The target was a DUF5615 family PIN-like protein from an Acidobacteriaceae bacterium.

Target sequence: MKLLFDANLSPRLVDKLLDLFPDSIHLFDLPLPRKAPDQVIWSYAKHNGYSIITTDGDDYPPLTRRYGPPPQVILLESWRYPTKLALELIRANAILIAEFSATSGGLLILRA

Starting antibody Fv, with heavy chain (HC) and light chain (LC) each numbered sequentially: VH: QVQLVQSGAEVKKPGASVKVSCKASGYTSTSKYYHWVRQAPGQGLEYMGWIYPRSGNTNYAQKFQGRVTMTRDTSISTVYMEVRRLRSDDTAVYYCATNEEGDIVWGQGTLVTVSS VL: DIVMTQSPSSLSASVGDRVTITCRASQNIGLFLHWYQHEPGKAPKLLIYAAHYIQGGVTSRFSGSGSGTDFTLTISTLQPEDFATYYCLQYVQLPYTFGGGTKVDIK

In silico complex, binder last:
């Protein structure tokens, strides 16, 4: 499973999760302007087989509800986490994320 | 706002090596890719490869595999590109580039001239 | 590597002409193609991102279209400052690859 980390998560998470998600990228690794529409990023994830991970319930979760997966979306619920807490939450739920990736579900919500 | 400042022009003989530096000035993260692109006189843009400074991981376009080495020094926000066993057809302007918050930032270019 | 085949390699045109430039990818790249303008002695300038979105500060004379494997850059009414070389770039997978370029010269 490979993740595309949204702008509201630190690029450092890519490095810190290499053991679990070695082929993941951050949105800022793409040569796209900051103002690129969410639909462009959604389409990139779909085309390239990424699952999107975000802290913002208003950007990609509505897209996956409307159009369905792929891409699947993982939401770290509702408001910004410090990077350390986001890392801990993702690691604590690595098995759940792996199980979710094998389903046809569009959205996984992780709560601290 | 980030600027990429490259080392100055170089003149080299065939068989030598050249190492071009690319320093990020201003605030930047080590968690982003740096790309190298070149343009020989009268030719198009040619992608050479990338380095990810935090890990030191690299990927070289097949044409450059075995002759190009990309390295970094994260303590001074600098990446390097070295071409070994220079040939006259390595004469080109070499550019570094990175994505800074969704904008592509290019260095000013470094002319490398390979002549006997 | 994804091969980007750009055509024509050069063209001659007059101010006021409509110019079209094409780029073909060796495999499906979705919308993930940029168009650059390049003038000698300067860094490349992004014109169009994600096939058809105009970069901020770029005149609306430039437009892009296409998806999958076939892409077009159009200059609706050529101006003196538009005489340059134009490149497509795919960024769907590494290594990123450029087209061969299209030089637009004054007729």
């Amino acid at each position: 499973m490979k993740l595309l980390f949204d702008a509201n998560l630190s690029p450092r998470l890519v490095d810190k999760l290499l053991d679990l998600f070695p082929d993941s990228i951050h949105l800022f690794d793409l040569p796209l302007p900051r103002k690129a529409p969410d639909q462009v990023i959604w389409s990139y994830a779909k085309h390239n087989g990424y699952s999107i991970i975000t802290t913002d319930g208003d950007d990609y979760p509505p897209l996956t509800r409307r159009y369905g997966p792929p891409p699947q979306v993982i939401l770290l619920e509702s408001w910004r986490y410090p990077t350390k807490l986001a890392l801990e939450l993702i690691r604590a739920n690595a098995i759940l994320i792996a199980e979710f990736s094998a389903t046809s579900g569009g959205l996984l919500i992780l709560r601290a | 706002q980030v600027q990429l400042v490259q080392s100055g022009a170089e003149v080299k003989k065939p068989g030598a090596s050249v190492k071009v530096s690319c320093k990020a000035s201003g605030y930047t993260s080590t968690s982003k890719y740096y790309h190298w692109v070149r343009q020989a006189p009268g030719q198009g843009l040619e992608y050479m490869g990338w380095i990810y400074p935090r890990s030191g991981n690299t990927n070289y376009a097949q044409k450059f595999q075995g002759r190009v080495t990309m390295t970094r020094d994260t303590s001074i926000s600098t990446v390097y590109m070295e071409v070994r066993r220079l040939r006259s057809d390595d004469t080109a302007v070499y550019y570094c580039a990175t994505n800074e918050e969704g904008d592509i930032v290019w260095g000013q270019g470094t002319l490398v001239t390979v002549s006997s | 590597d994804i091969v980007m085949t750009q055509s024509p390699s050069s063209l001659s045109a007059s101010v006021g002409d409509r110019v079209t430039i094409t780029c073909r990818a060796s495999q499906n790249i979705g919308l993930f193609l940029h168009w650059y303008q390049h003038e000698p002695g300067k860094a490349p300038k992004l014109l169009i991102y994600a096939a058809h979105y105009i970069q901020g500060g770029v005149t609306s004379r430039f437009s892009g279209s296409g998806s999958g494997t076939d892409f077009t850059l159009t200059i609706s009414t050529l101006q003196p400052e538009d005489f340059a070389t134009y490149y497509c770039l795919q960024y769907v997978q590494l290594p990123y690859t450029f087209g061969g370029g299209t030089k637009v010269d004054i007729k």

All structures and binding outcomes here were computed, with no measured affinities behind them.

## Round 1: HC position 99

Changing N to Y at HC position 99, in CDR-H3, gave a far poorer predicted binder than the starting design. N99 had rested against target L30 and hydrogen-bonded to its backbone, whereas the variant could not be placed reliably on the target. A small amide suits an exposed stretch of backbone, and tyrosine was probably too bulky to take its place. The starting design remained the incumbent, the best so far.

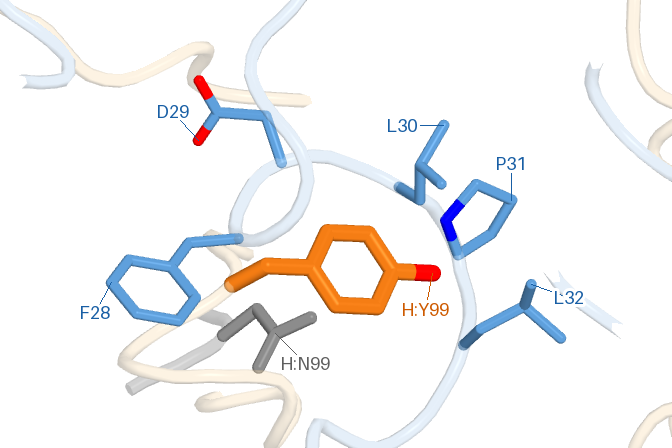
N to Y at HC position 99 near target F28 through L32, with the old side chain gray, the new one orange and target residues blue. Only one of the repeated predictions is pictured each time, with dashes for its possible hydrogen bonds; the text counts only contacts that most of the models share.

## Round 2: LC position 49

The mutation Y to T at LC position 49 was expected to reduce affinity sharply. Although a framework residue, Y49 lay against target P33 and A36, and with threonine the model found no dependable binding arrangement. Aromatic faces pair well with proline rings, a fit that a short, branched side chain probably could not reproduce.

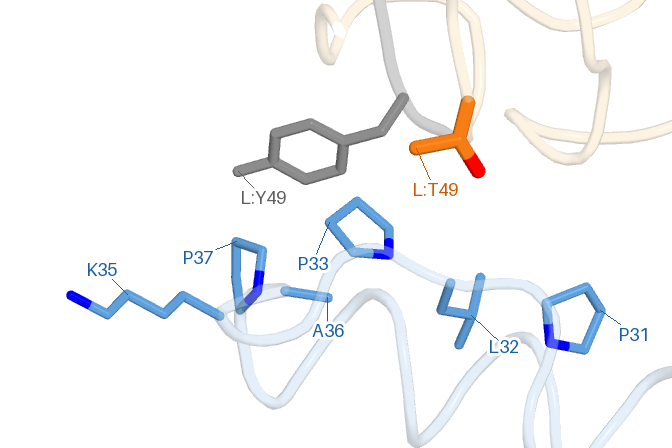
Y to T at LC position 49, beside target P33, A36 and P37.

## Round 3: LC position 32

With F to G at LC position 32, the design underperformed badly in silico. This CDR-L1 phenylalanine had covered S43, Y44 and H47 on a target helix. Glycine removed the side chain altogether, and the modelled complex became uncertain, suggesting that the ring helped anchor the LC.

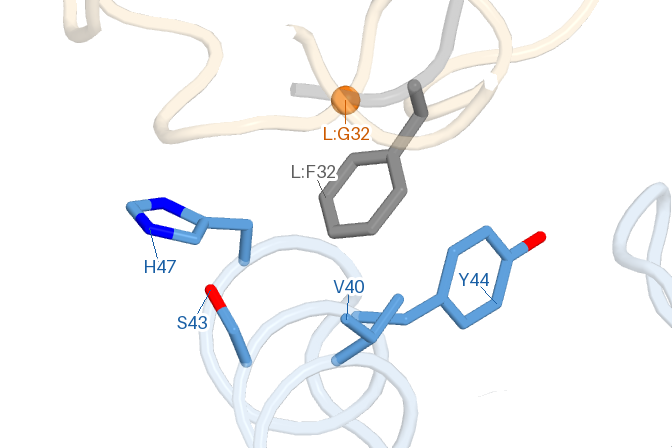
F to G at LC position 32, facing target S43, Y44 and H47.

## Round 4: LC position 96

Replacing Y with N at LC position 96, in CDR-L3, produced a much poorer predicted binder. Y96 had pressed against target P31, and no trustworthy complex emerged without it. Proline offers a nonpolar ring and no backbone NH, so a short polar amide was probably an ill-suited partner.

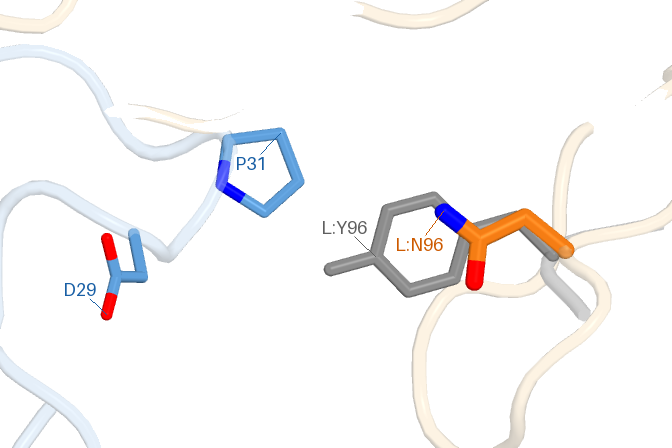
Y to N at LC position 96, overlaid on the earlier design's pose, with target D29 and P31.

## Round 5: HC position 104

Going from I to F at HC position 104 left predicted affinity about the same. Both side chains touched target P31 from CDR-H3, so this spot appeared to accept either an aliphatic or an aromatic hydrophobe. With nothing gained, I104 stayed.

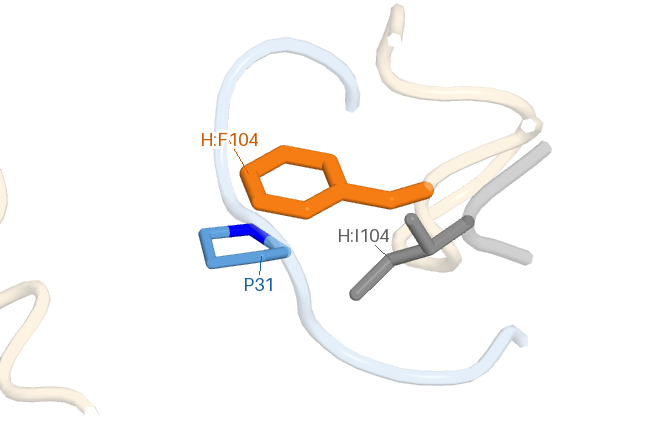
I to F at HC position 104, next to target P31.

## Round 6: LC position 49

A change of Y to I at LC position 49 underperformed the incumbent by a wide margin in silico. The tyrosine's contacts with target P33 and A36 gave way to an unresolved binding mode. Isoleucine is greasier than threonine but failed similarly, which suggested that hydrophobicity alone could not replace the ring's shape and reach.

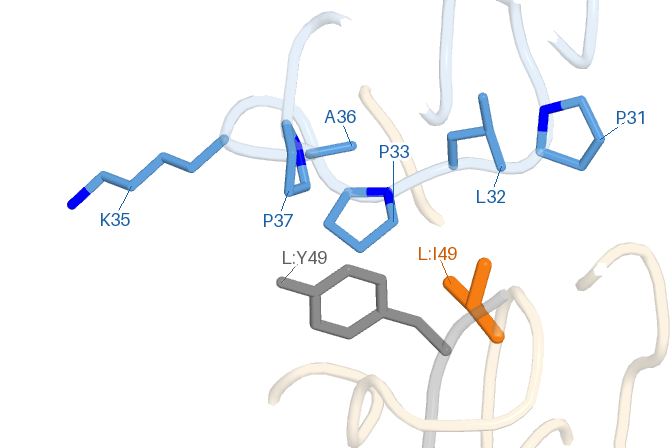
Y to I at LC position 49, with target P33, A36 and P37.

## Round 7: LC position 91

Substituting Y to H at LC position 91 was expected to reduce affinity greatly. From CDR-L3, Y91 had nestled among target P31, L32 and Y44, while its backbone hydrogen-bonded to that tyrosine. The histidine variant had no reliable placement. Its ring is smaller and more polar, probably a poor match for this largely nonpolar patch.

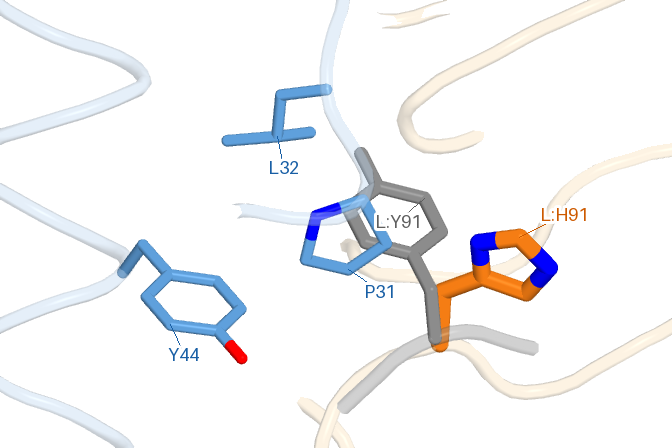
Y to H at LC position 91, among target P31, L32 and Y44.

## Round 8: LC position 49

The variant with Y to V at LC position 49 was a far poorer predicted binder. Where tyrosine had spanned target P33 and A36, valine left the model unable to settle on a complex. Like threonine and isoleucine, it branches close to the backbone and lacks a flat face to lay over the target loop. The starting design was still the incumbent.

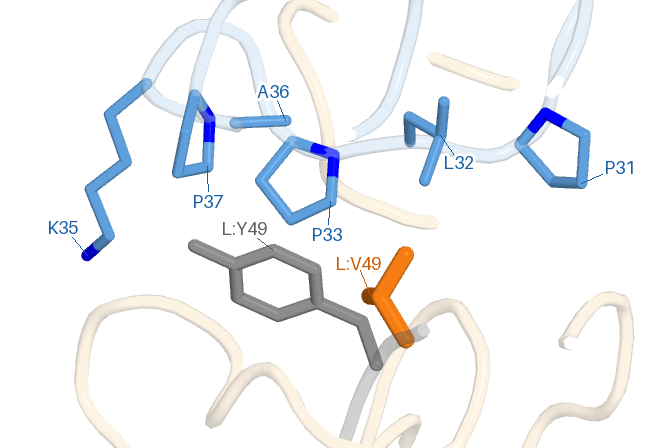
Y to V at LC position 49, overlaid on the earlier design's pose, near target P33 and A36.

## Round 9: LC position 91

With Y to F at LC position 91, the design strongly outperformed the incumbent in silico. F91 kept the contacts with target P31, L32 and Y44, although the backbone hydrogen bond to Y44 disappeared. Elsewhere, LC Q55 came into contact with target P33.

The mutation removed only a hydroxyl, and burying a polar group without a good partner is costly. Taken with the histidine result, this suggested that the site preferred a full-sized, wholly nonpolar ring. The F91 design became the incumbent.

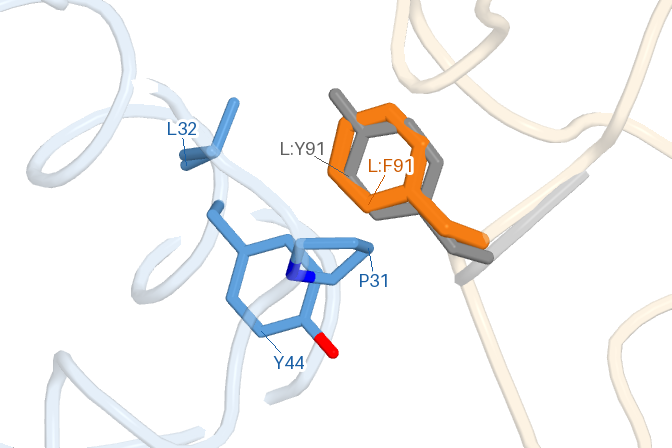
Y to F at LC position 91, with target P31, L32 and Y44.

## Round 10: LC position 30

Mutating G to I at LC position 30, in CDR-L1, gave a poorer predicted binder than the new incumbent. Glycine had only grazed target H47, while isoleucine leaned against it, and LC L31 reached target V40. However, LC F32 lost its contact with H47, and LC V92 lost its backbone hydrogen bond to target Y44. The added bulk seemed to displace better interactions than it created, so G30 stayed.

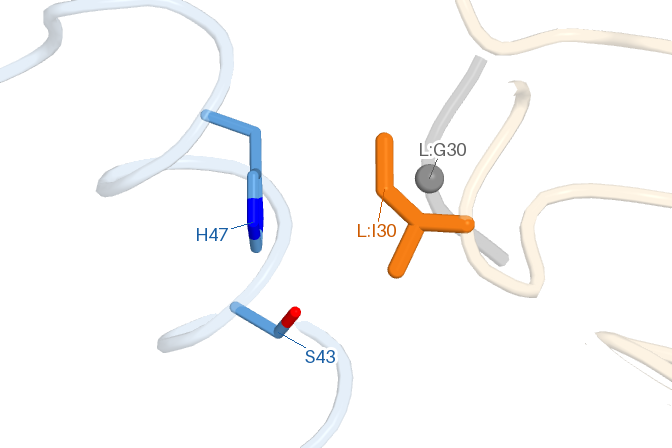
G to I at LC position 30, near target S43 and H47.

## Round 11: LC position 96

The change of Y to M at LC position 96 was expected to reduce affinity. Methionine only brushed target P31, against which tyrosine had sat firmly. The setback was smaller than with asparagine, though on a different incumbent, and both results were consistent with this proline favoring a broad aromatic partner here.

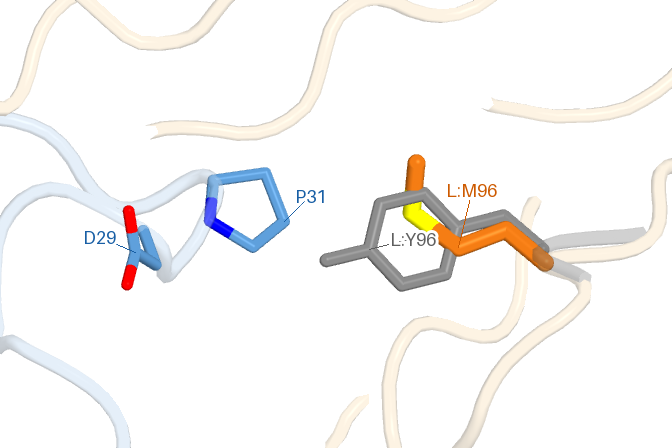
Y to M at LC position 96, with target D29 and P31.

## Round 12: LC position 92

The design carrying V to I at LC position 92 underperformed in silico. V92, in CDR-L3, had touched target H47 and hydrogen-bonded through its backbone to target Y44. Isoleucine kept both interactions, added side-chain contact with target Y44 and N48, and formed a backbone hydrogen bond to N48. These apparent gains did not explain the outcome, and V92 was retained.

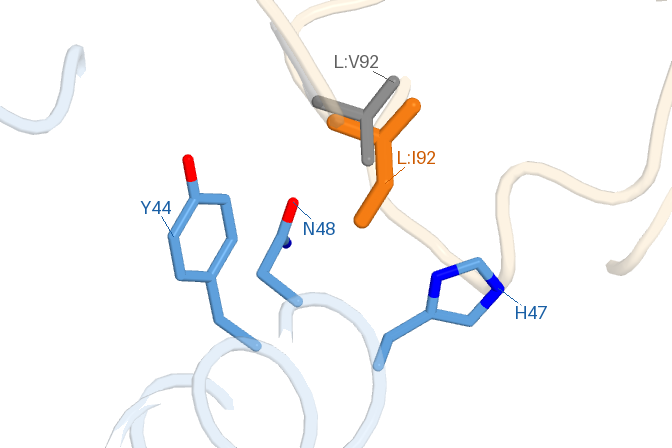
V to I at LC position 92, beside target Y44, H47 and N48.

## Round 13: LC position 32

Exchanging F for L at LC position 32 yielded a much poorer predicted binder. Leucine still met target Y44 and H47 but no longer reached S43. The HC also shifted: its S31, Y33 and Y52 lost their respective contacts with target P11, D29 and D15. Instead, HC Y33 met target I25, HC R54 met L18 and HC N99 met D29. Together with the glycine result, this implied that the phenylalanine ring helped set the orientation of the whole Fv.

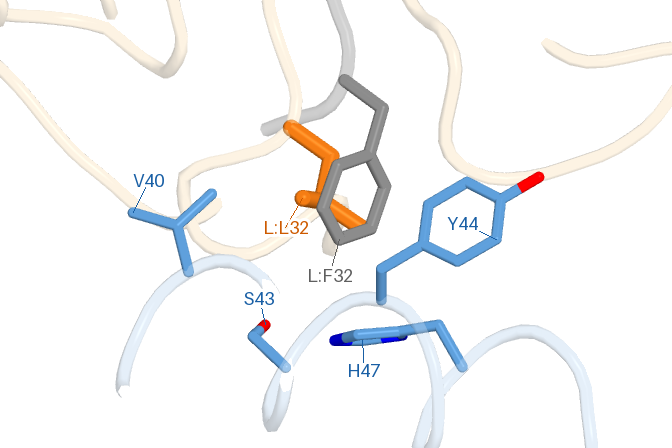
F to L at LC position 32, facing target S43, Y44 and H47.

## Round 14: LC position 28

Predicted binding was essentially unchanged by N to H at LC position 28. In the incumbent, this CDR-L1 asparagine only skimmed target H47, and histidine did likewise. The position was probably too peripheral for the swap to matter, and N28 was kept.

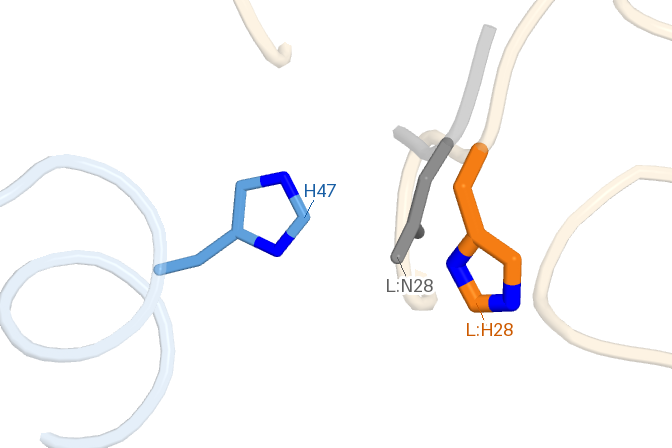
N to H at LC position 28, near target H47.

## Round 15: LC position 49

Introducing Y to W at LC position 49 was expected to reduce affinity. Tryptophan preserved the contacts with target P33 and A36 and extended to P37. LC N28 also moved against target H47, but LC Q55 lost touch with P33. An aromatic replacement thus held the complex together where the branched residues had not, albeit on the F91 background, yet its larger ring may have crowded its neighbors. Y49 stayed.

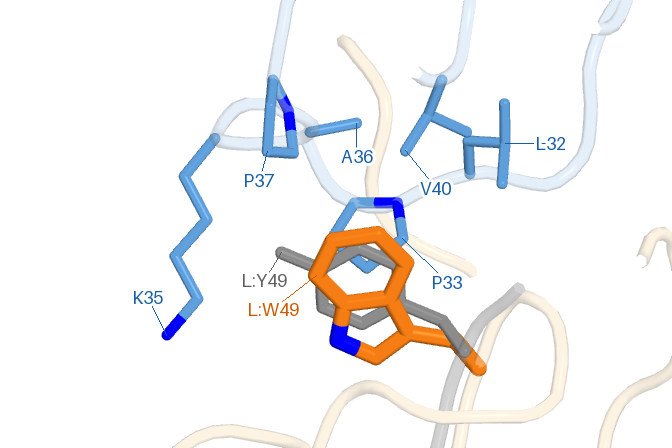
Y to W at LC position 49, over target P33, A36 and P37.

## Round 16: HC position 54

The mutation R to S at HC position 54, in CDR-H2, made a better predicted binder. Arginine had formed a salt bridge with target D15, but its positive charge also lay close to target R12 and K16. Serine hydrogen-bonded to D15 without bringing a charge.

Relief of repulsion plausibly outweighed the loss of that salt bridge and of another, between HC E101 and target R34. The design with HC S54 and LC F91 became the incumbent.

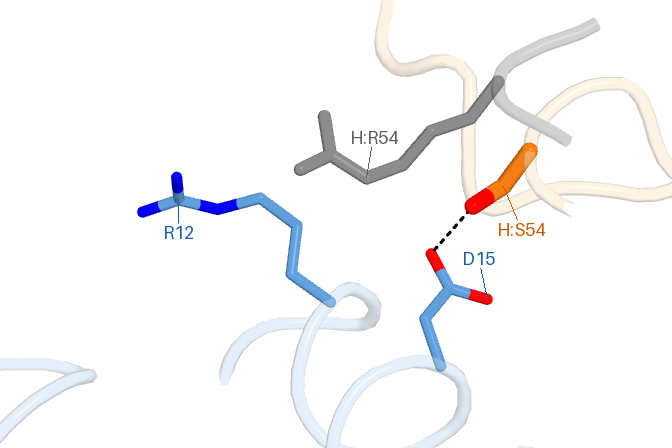
R to S at HC position 54, with target R12 and D15.

## Round 17: LC position 54

Swapping I for L at LC position 54, in CDR-L2, neither enhanced nor reduced predicted affinity appreciably. Neither residue made lasting contact with the target, so this conservative change had little to act on. The incumbent kept I54.

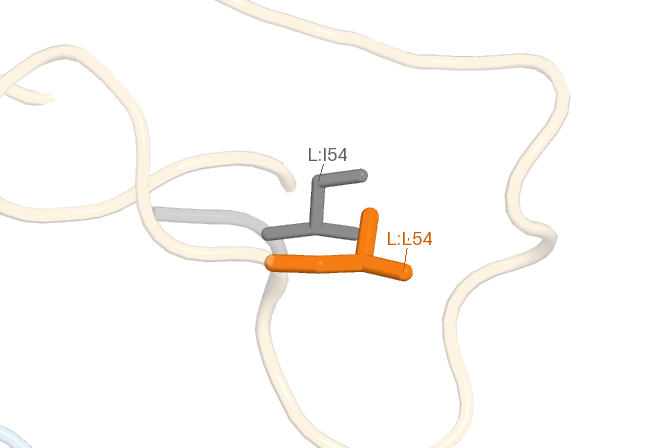
I to L at LC position 54, with no target residue close enough to be drawn.

## Round 18: HC position 101

With E to R at HC position 101, the design performed about as well as the incumbent in silico. Both CDR-H3 residues lay against target F28 and hydrogen-bonded through their backbone to target R34. Arginine brought a like charge near R34, while LC L46 gained contact with target P33. The reversal may have been tolerated because the retained interactions did not depend on charge. E101 stayed.

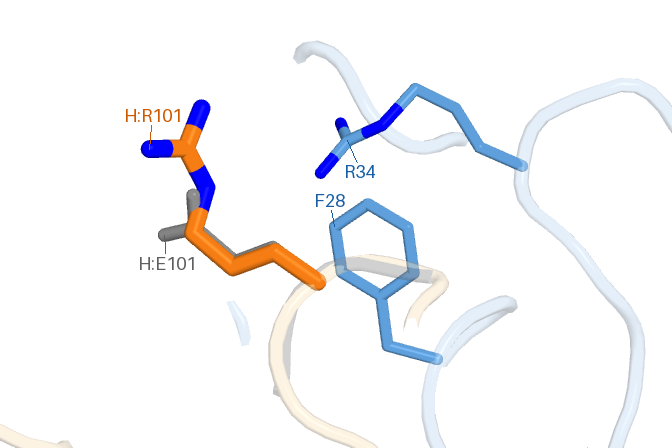
E to R at HC position 101, beside target F28 and R34.

## The resulting design

The best design overall was the round 16 incumbent, combining Y to F at LC position 91 with R to S at HC position 54. It was a far better predicted binder than the starting Fv, and its interface was modelled with confidence.

Final sequences: VH: QVQLVQSGAEVKKPGASVKVSCKASGYTSTSKYYHWVRQAPGQGLEYMGWIYPSSGNTNYAQKFQGRVTMTRDTSISTVYMEVRRLRSDDTAVYYCATNEEGDIVWGQGTLVTVSS VL: DIVMTQSPSSLSASVGDRVTITCRASQNIGLFLHWYQHEPGKAPKLLIYAAHYIQGGVTSRFSGSGSGTDFTLTISTLQPEDFATYYCLQFVQLPYTFGGGTKVDIK

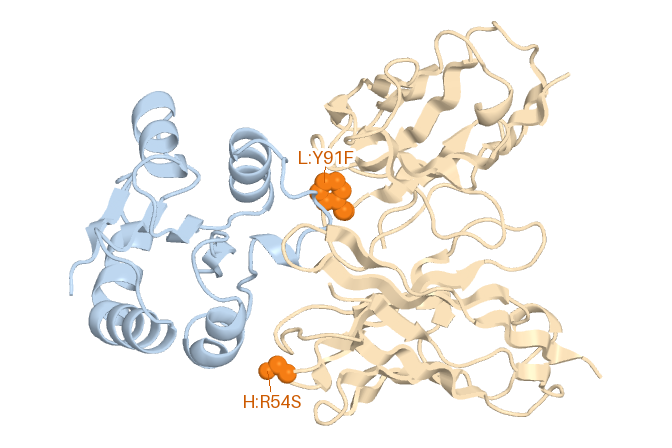
The final complex, with the target pale blue, the binder pale orange and the side chains that differ from the start as orange spheres.

## What the predictions favored

The predictions favored aromatic LC side chains around the target's P31 to P37 loop and the adjoining helix. Phenylalanine was preferred at LC 91, against target P31, L32 and Y44, and at LC 32, against S43, Y44 and H47. Tyrosine was preferred at LC 49, over P33 and A36, and at LC 96, against P31. Smaller or nonaromatic replacements at these positions all lowered predicted affinity, as did the larger tryptophan at LC 49.

On the HC, compact polar residues were favored: N99 to hydrogen-bond with the backbone of target F28 and L30, and neutral S54 to join HC S31 and Y52 in hydrogen-bonding to target D15. HC D103 paired with target R34 in the final model, but was never varied. HC 104 accepted either isoleucine or phenylalanine, and HC 101, LC 28 and LC 54 tolerated the swaps tried.

The predictions argued against arginine near target R12 and K16, a bulky ring at HC 99, and extra bulk at LC 30 or LC 92 beside target H47, even where that bulk added contacts.